Designing a minibinder for a restriction endonuclease domain-containing protein from Pseudomonadota

Target sequence: MFQLEVKRWLMEYRFPPSDGWNLTVDVDAMERANGGRHTAGKKEVAAVAEAALRSAGAHIVAHPVHGRADMVATKPGAPTFVIEVEGDSSRQKEQAMYSALGQLILSMGSADENIKYLLAVPDSKEWERQLLKIPARVKLQLGLEALLVSERGIRLV

Starting binder: SFIEELIRALSRKPDRAARRMVRLLRALLRVIRRRRAAKGSGERKRLDRELARIQREIRRIARSDPAIREVFAEFTKEMIEDLEQEFDRSAQ

Predicted starting complex, target first:
């Protein structure tokens, strides 16, 4: 499951605009497969996922304050969710997981509001193994949730 | 402290991407310190936009450069291990 697909399914199951979520999604050229070398069919899969995001009412734009995050979700009466997303790639999953977590940690020092942090990755045994390396007490202290995402649903780790 | 340690590790690497990342992390520290000291909402808002701009560039490099990704991942793993050890000491 590519990164843009993870963003789509996370929106559909956790942050649907139809349920009042204002969702911004940052999409770059690598996710659209517009640069470099990519597997066959990635452009088509990415285009389907981006179209689903737009059709549901997500704003394909970098957030003006949290523009370093992959997704930002807000709803009246709820905390702001600042979200890092990883998808399947040629990178080792452990490296991708810790690098994404490091990006979230760099963002935590500037929050003046009620913010929760999410790390979302594809629902697979290898990705689950990586997320389980984050101790539960550390997640609690960081205000972090770790999610496994598929086209069938979301599991909290 | 995490940012300062990351700067130190990256400063040992001679390549251009590492030098650019060090400059960005130092700028990030400067803006964080100014944001903490800021007294007016206008100044805070301007500094928040500057933080966002610097963080976007840091993220871009950390995602595209394998060596930078590796350093980020290693330091994040070490920080998680250090936090867990501190919890163990506090619980004893």
């Amino acid at each position: 499951m590519f990164q843009l697909e993870v963003k789509r399914w996370l929106m559909e199951y956790r942050f649907p605009p139809s349920d009042g979520w204002n969702l911004t999604v940052d999409v770059d050229a690598m996710e659209r497969a517009n640069g470099g070398r990519h597997t066959a069919g990635k452009k088509e899969v990415a285009a389907v996922a981006e179209a689903a995001l737009r059709s549901a009412g997500a704003h394909i734009v970098a957030h003006p304050v949290h523009g370093r995050a992959d997704m930002v979700a807000t709803k009246p009466g709820a905390p702001t969710f600042v979200i890092e997303v990883e998808g399947d790639s040629s990178r080792q999953k452990e490296q991708a997981m810790y690098s994404a977590l490091g990006q979230l940690i760099l963002s935590m020092g500037s929050a003046d509001e009620n913010i929760k942090y999410l790390l979302a990755v594809p629902d697979s045994k290898e990705w689950e193994r990586q997320l389980l390396k984050i101790p539960a007490r550390v997640k609690l202290q960081l205000g972090l949730e770790a999610l496994l995402v598929s086209e069938r649903g979301i599991r909290l780790v | 402290s995490f940012i300062e340690e990351l700067i130190r590790a990256l400063s040992r690497k001679p390549d251009r991407a590492a030098r650019r990342m060090v400059r960005l992390l130092r700028a990030l520290l400067r803006v964080i310190r100014r944001r903490r000291a800021a007294k007016g909402s206008g100044e805070r808002k301007r500094l928040d936009r500057e933080l966002a701009r610097i963080q976007r560039e840091i993220r871009r490099i950390a995602r595209s450069d394998p060596a930078i990704r590796e350093v980020f991942a290693e330091f994040t793993k070490e920080m998680i291990e250090d936090l867990e050890q501190e919890f163990d000491r506090s619980a004893q």

All structures and binding effects described here are predicted by computation, and none has been measured in a laboratory.

1. Problem: Does A52E/I80D/E84I compromise binding relative to the starting design? Solution: Yes, predicted binding falls sharply, and the start is kept. The variant cannot be placed reliably on the target. Originally, binder helix 4 rests Ile80 against target Leu101, Pro135 and Val138, and Glu84 against Pro135, while Ala52 in helix 3 only grazes the target. Pressing a charged aspartate into that hydrophobic patch is a plausible cause, though the three substitutions cannot be separated.

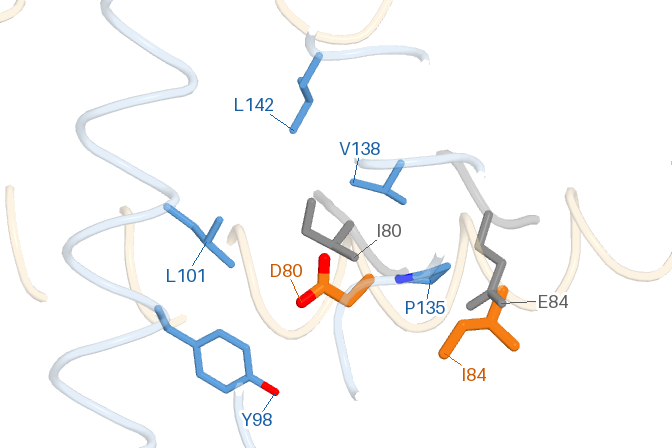
I80D/E84I near target Leu101, Pro135 and Val138, with old side chains in gray, new ones in orange and target residues in blue. The close-ups each come from a single predicted structure, whose polar contacts are dashed; the text counts only contacts that most of the models share.

2. Problem: Would R44H/R56Y be considered an affinity-maturing change? Solution: No, predicted affinity stays flat, and the start remains the best design so far. In binder helix 3, position 44 loses a faint contact with target Asp112, and position 56 trades its salt bridge to target Asp26 for tyrosine packing against target Arg68. Either the bridge is worth little or the new packing makes up for it.

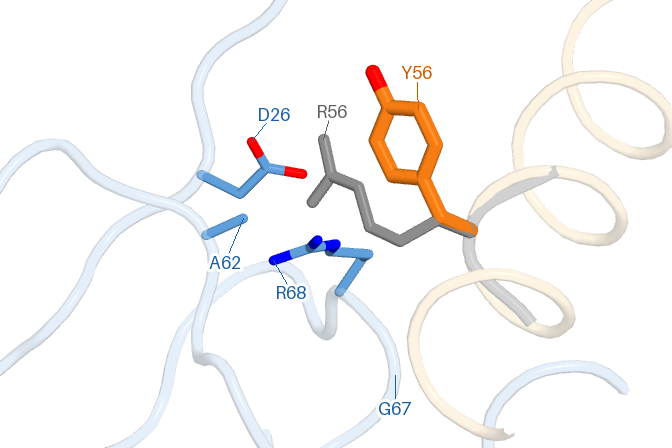
R56Y with target Asp26, Gly67 and Arg68.

3. Problem: Does E70Y/K77F reduce the binder's affinity for the target? Solution: Yes, predicted affinity seems to decrease, so neither substitution is kept. In binder helix 4, position 70 skims target Gln95 before and after. Phe77 still lies against target Tyr98 but cannot form the salt bridge that Lys77 makes with target Glu94. Binder Arg56 also loses its bridge to Asp26. Exchanging two charged residues for aromatics may suit this polar edge poorly, but neither is tested alone.

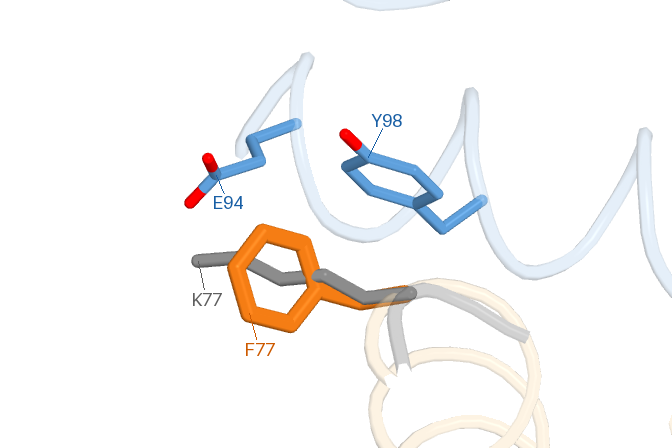
K77F with target Glu94 and Tyr98.

4. Problem: Does K77R compromise binding relative to the best design so far? Solution: No, it is predicted to match it, and Lys77 stays. The binder's arginine keeps the positive charge and the packing on target Tyr98, yet loses the bridge to target Glu94. That bridge therefore looks dispensable, and its loss alone is unlikely to explain variant 3.

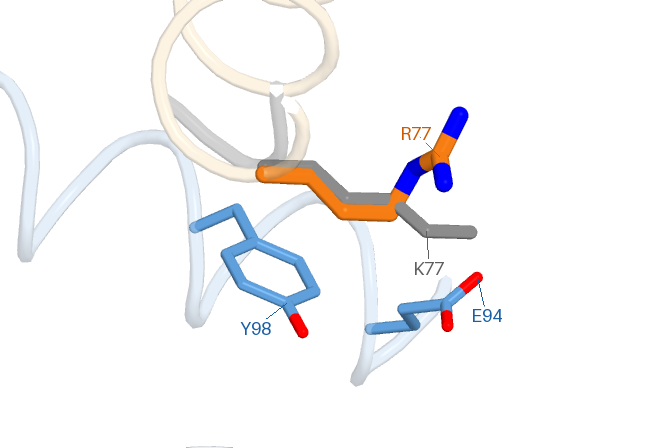
K77R with target Glu94 and Tyr98.

5. Problem: Would P66E count as an affinity-maturing change? Solution: No, computed affinity is about level, and the substitution is not adopted. Position 66, early in binder helix 4, only brushes target Gln95 as either proline or glutamate, so the added charge finds no partner.

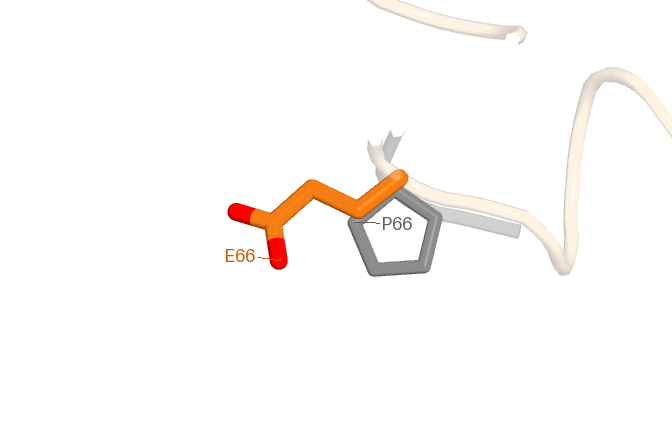
P66E, with no target residue near enough to be drawn.

6. Problem: Does R59K reduce the binder's affinity? Solution: No, predicted affinity seems to increase, and this becomes the best design so far. In binder helix 3, Arg59 bridges to target Asp26 and Asp70, packs against target Arg68 and hydrogen-bonds to its backbone. Lys59 keeps the Asp70 bridge and the backbone bond, gives up Asp26 and the packing, and gains a bridge to target Glu84. The compact ammonium group probably fits these two acidic strand residues better than the broad guanidinium does.

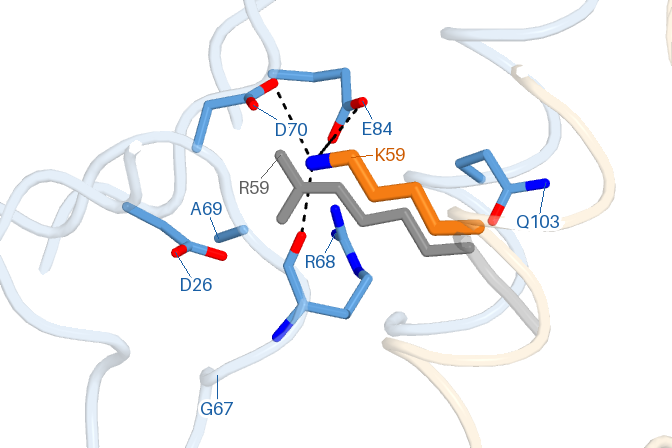
R59K with target Asp26, Arg68, Asp70 and Glu84.

7. Problem: Does A52D/R63K/R69F compromise binding? Solution: No, it is a predicted improvement, and all three are carried forward. Where binder Ala52 hardly reaches the target, Asp52 packs against the target loop at Val65 and His66, hydrogen-bonds to the Gly67 and Arg68 backbone, and forms a salt bridge with Arg68. Binder position 63 leaves target Asp70, Glu84 and Glu86 for a bridge to Asp28 and a backbone bond to Arg91. In binder helix 4, Phe69 removes a positive charge beside target Arg91 and extends the packing on Arg91 and Gln95 to Ala96 and Ser99. Loop anchoring and reduced repulsion may both help, despite some contacts lost at binder Arg56 and Ala73, but no single substitution can be credited.

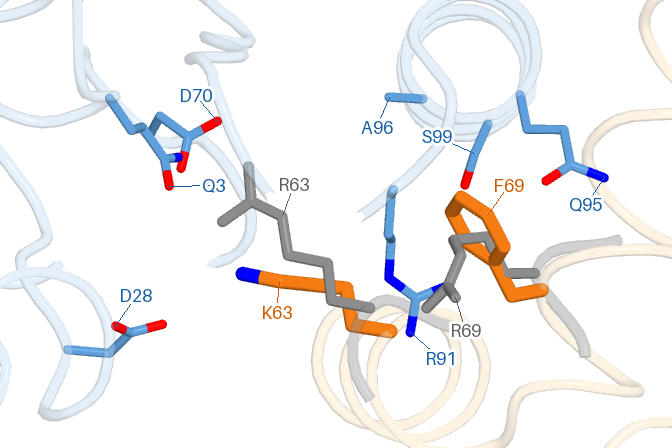
R69F/R63K with target Asp28, Asp70, Arg91, Gln95, Ala96 and Ser99.

8. Problem: Would D52Q/F69S/E84V be considered affinity-maturing? Solution: No, it erodes predicted affinity severely and is discarded. The binder's neutral Gln52 still touches target Val65 and His66 but loses the backbone bonds and the Arg68 bridge. Binder Ser69 replaces broad aromatic packing with hydrogen bonds to target Arg91 and Gln95, and binder Val84 only grazes target Pro135, where glutamate packs. Weakening several parts of the interface together probably accounts for the size of the drop.

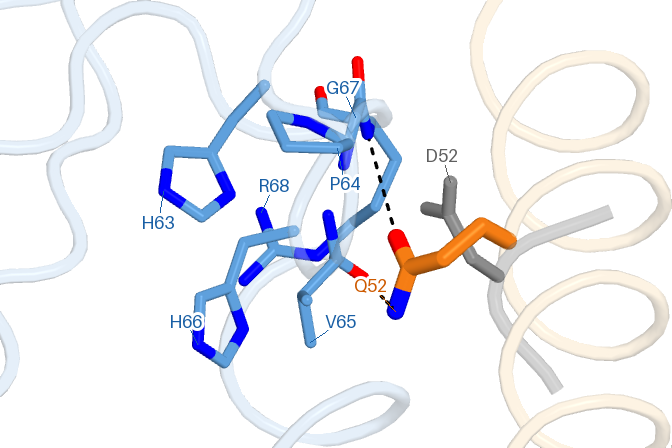
D52Q with the target loop from His63 to Arg68.

9. Problem: Does F2M/L51M reduce the binder's affinity? Solution: No, predicted affinity seems steady, and the best design so far stands. Met2 in binder helix 1 covers target Ile105 and Leu106 as phenylalanine does, suggesting that this patch needs no aromatic ring. Position 51 in binder helix 3 stays at the fringe of target Ser110.

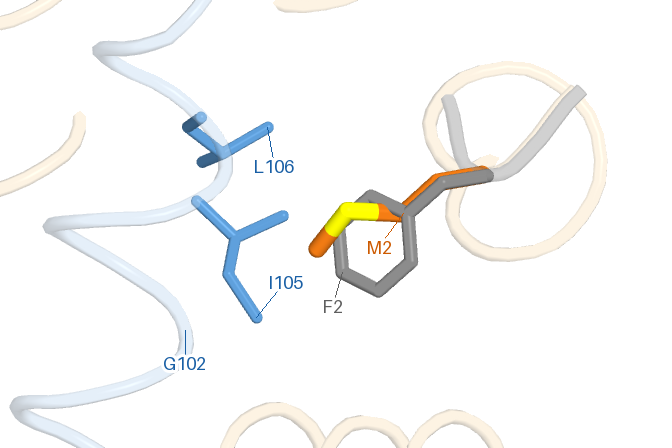
F2M with target Gly102, Ile105 and Leu106.

10. Problem: Does F2L/I32K compromise binding? Solution: No, the model predicts an improvement, and both substitutions are kept. Binder Leu2 retains target Ile105 but lets go of Leu106. In binder helix 2, Ile32 has no lasting target contact, whereas Lys32 hydrogen-bonds to the backbone of target Leu106 and Met108. Binder Arg44 also gains a bridge to target Asp112. Lysine suits the carbonyls exposed where a helix ends, which may explain the gain, although its effect is not isolated.

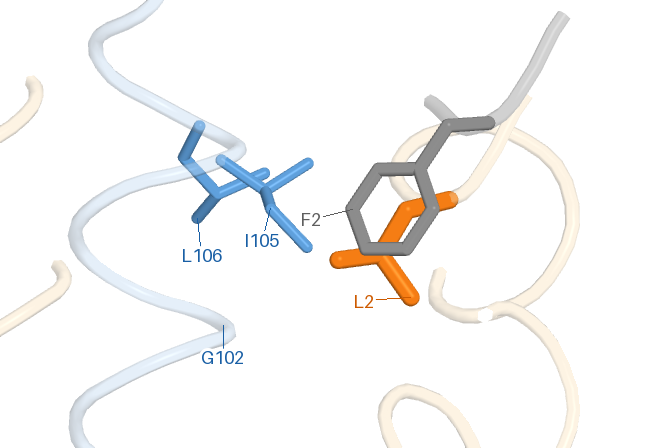
F2L with target Gly102, Ile105 and Leu106.

11. Problem: Would L25G/L83F be an affinity-maturing change? Solution: No, predicted affinity drops steeply, and both are rejected. In binder helix 4, Leu83 packs against target Val138, but the bulkier Phe83 scarcely meets it, and binder Phe87 loses target Val138 and Gln141. Position 25 has no stable target contact either way, yet glycine there could destabilize binder helix 2. Poor fit, a loosened fold or both may be responsible.

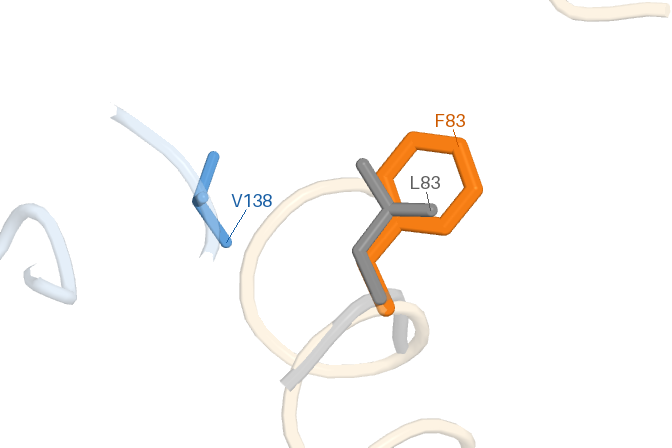
L83F with target Val138.

12. Problem: Does D52E/Q55L reduce the binder's affinity? Solution: Yes, modelled affinity seems to decrease, so the pair is dropped. In binder helix 3, Glu52 keeps the backbone bond to target Gly67 but loses the Val65 packing and both the bond and the bridge to Arg68. Leu55 packs against target Arg68, Leu106 and Ser107, without glutamine's hydrogen bonds to Arg68 and the Leu106 backbone. Glutamate has the same charge as aspartate, so its extra length may be what fits this loop poorly.

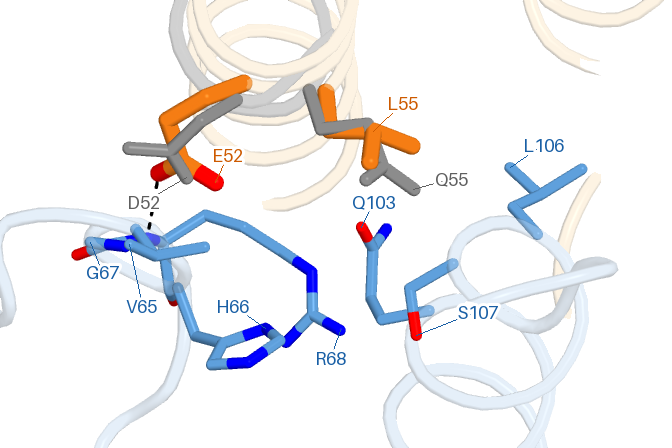
D52E/Q55L with target Val65, Gly67, Arg68, Leu106 and Ser107.

13. Problem: Does A91V compromise binding? Solution: No, predicted binding matches the best design so far, which is retained. Neither residue at this end of binder helix 4 makes a steady target contact. Binder Ile80 loses target Pro135, and binder Phe87 loses Val138 and Gln141, at no evident cost. The same Phe87 losses are thus unlikely to explain variant 11 by themselves.

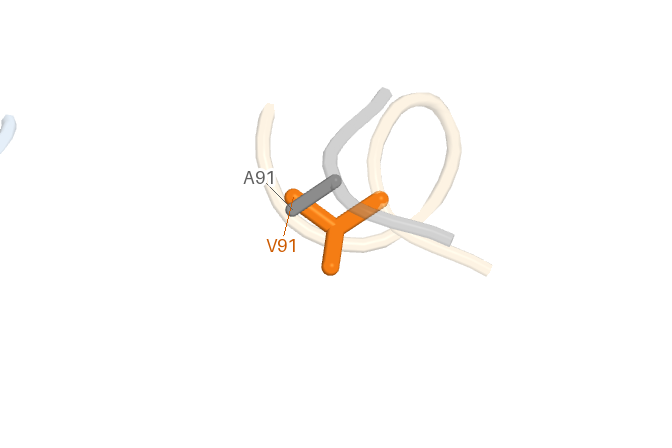
A91V, with no target residue within drawing distance.

14. Problem: Would R56H/F87P be considered affinity-maturing? Solution: No, predicted affinity stays flat, and neither is adopted. Binder His56 keeps target Arg68 but loses Gly67. Binder Pro87 gives up phenylalanine's packing on target Arg137, Val138 and Gln141, leaving only a glancing contact with Gln141. Since proline also tends to disrupt helices, the level result suggests that the tail of helix 4 contributes little.

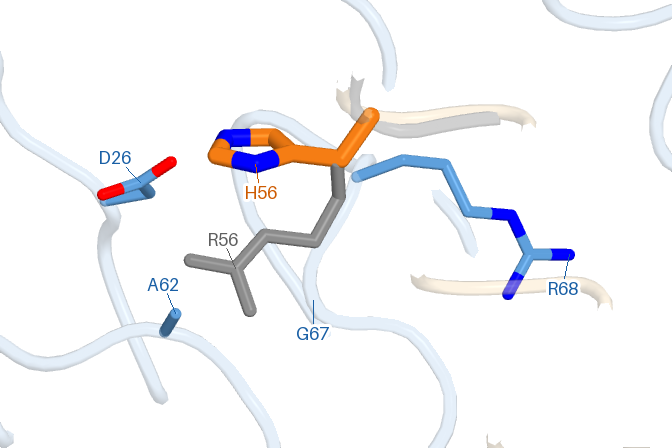
R56H with target Asp26, Gly67 and Arg68.

15. Problem: Does Q55L/E84N/D88A reduce the binder's affinity? Solution: No, computed affinity seems steady, and the best design so far is unchanged. Binder Leu55 again exchanges hydrogen bonds for packing. In binder helix 4, both salt bridges to target Arg137 disappear, but Asn84 hydrogen-bonds to it and packs against Pro135, Arg137 and Val138, while Ala88 also touches Arg137. The bridges appear replaceable. Tolerance of Leu55 here points to D52E as the likelier problem in variant 12, though the accompanying substitutions could mask a cost.

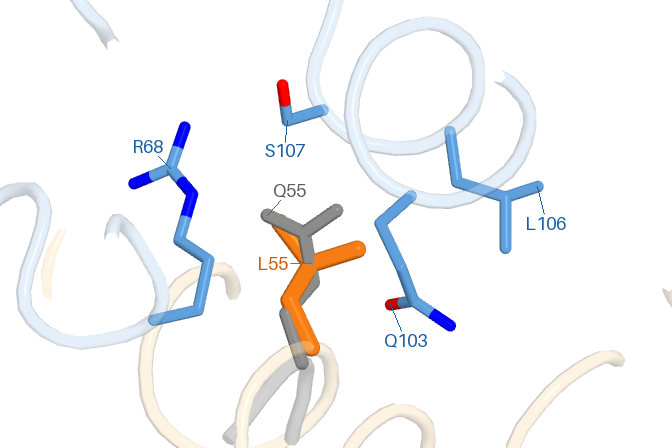
Q55L with target Arg68, Leu106 and Ser107.

16. Problem: Does R35S/S64K compromise binding? Solution: Yes, it is predicted to weaken binding and is not kept. Arg35 in binder helix 2 hydrogen-bonds to the backbone of target Ser110 and bridges to Asp112. The short Ser35 does neither, and binder Arg44 loses its Asp112 bridge too. Position 64 in binder helix 3 has no steady target contact before or after, so releasing this target loop is the likelier cause.

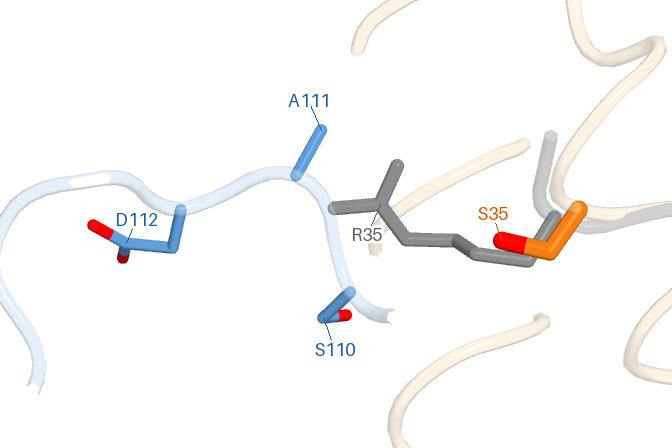
R35S with target Ser110, Ala111 and Asp112.

The best design overall is variant 10, which carries F2L/I32K/A52D/R59K/R63K/R69F. It is predicted to bind far better than the start, with a confidently modelled interface.

Final sequence: SLIEELIRALSRKPDRAARRMVRLLRALLRVKRRRRAAKGSGERKRLDRELDRIQREIKRIAKSDPAIFEVFAEFTKEMIEDLEQEFDRSAQ

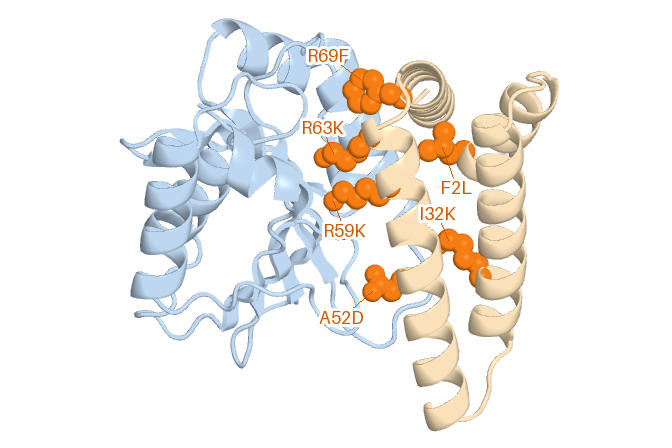
The whole final complex, with the target in pale blue, the binder in pale orange and side chains that differ from the start as orange spheres.

What does this target want from a binder? The predictions favor a hydrophobic face along the target helix from Gln95 to Leu106 and onto Val138, supplied by binder Phe69, Phe72, Thr76, Met79, Ile80 and Leu83, with Leu2, Ile3 and Leu28 alongside. Around it they favor well-fitted polar anchors: a short acid at binder position 52 for the target's Gly67 and Arg68, lysine at 59 for target Asp70 and Glu84, and long basic side chains at 32 and 35 for the target stretch from Leu106 to Asp112. Only Lys59 shows its benefit in isolation. Binder positions 56, 66, 87, 88 and 91 appear tolerant of the residues tried.

The predictions argue against charge at binder position 80, a longer side chain at 52, a small one at 35 or 69, an aromatic at 83 and glycine within helix 2. Each warning comes from combined substitutions and is therefore an inference. They also favor judging a salt bridge by its placement, since several can be lost with little change in predicted binding.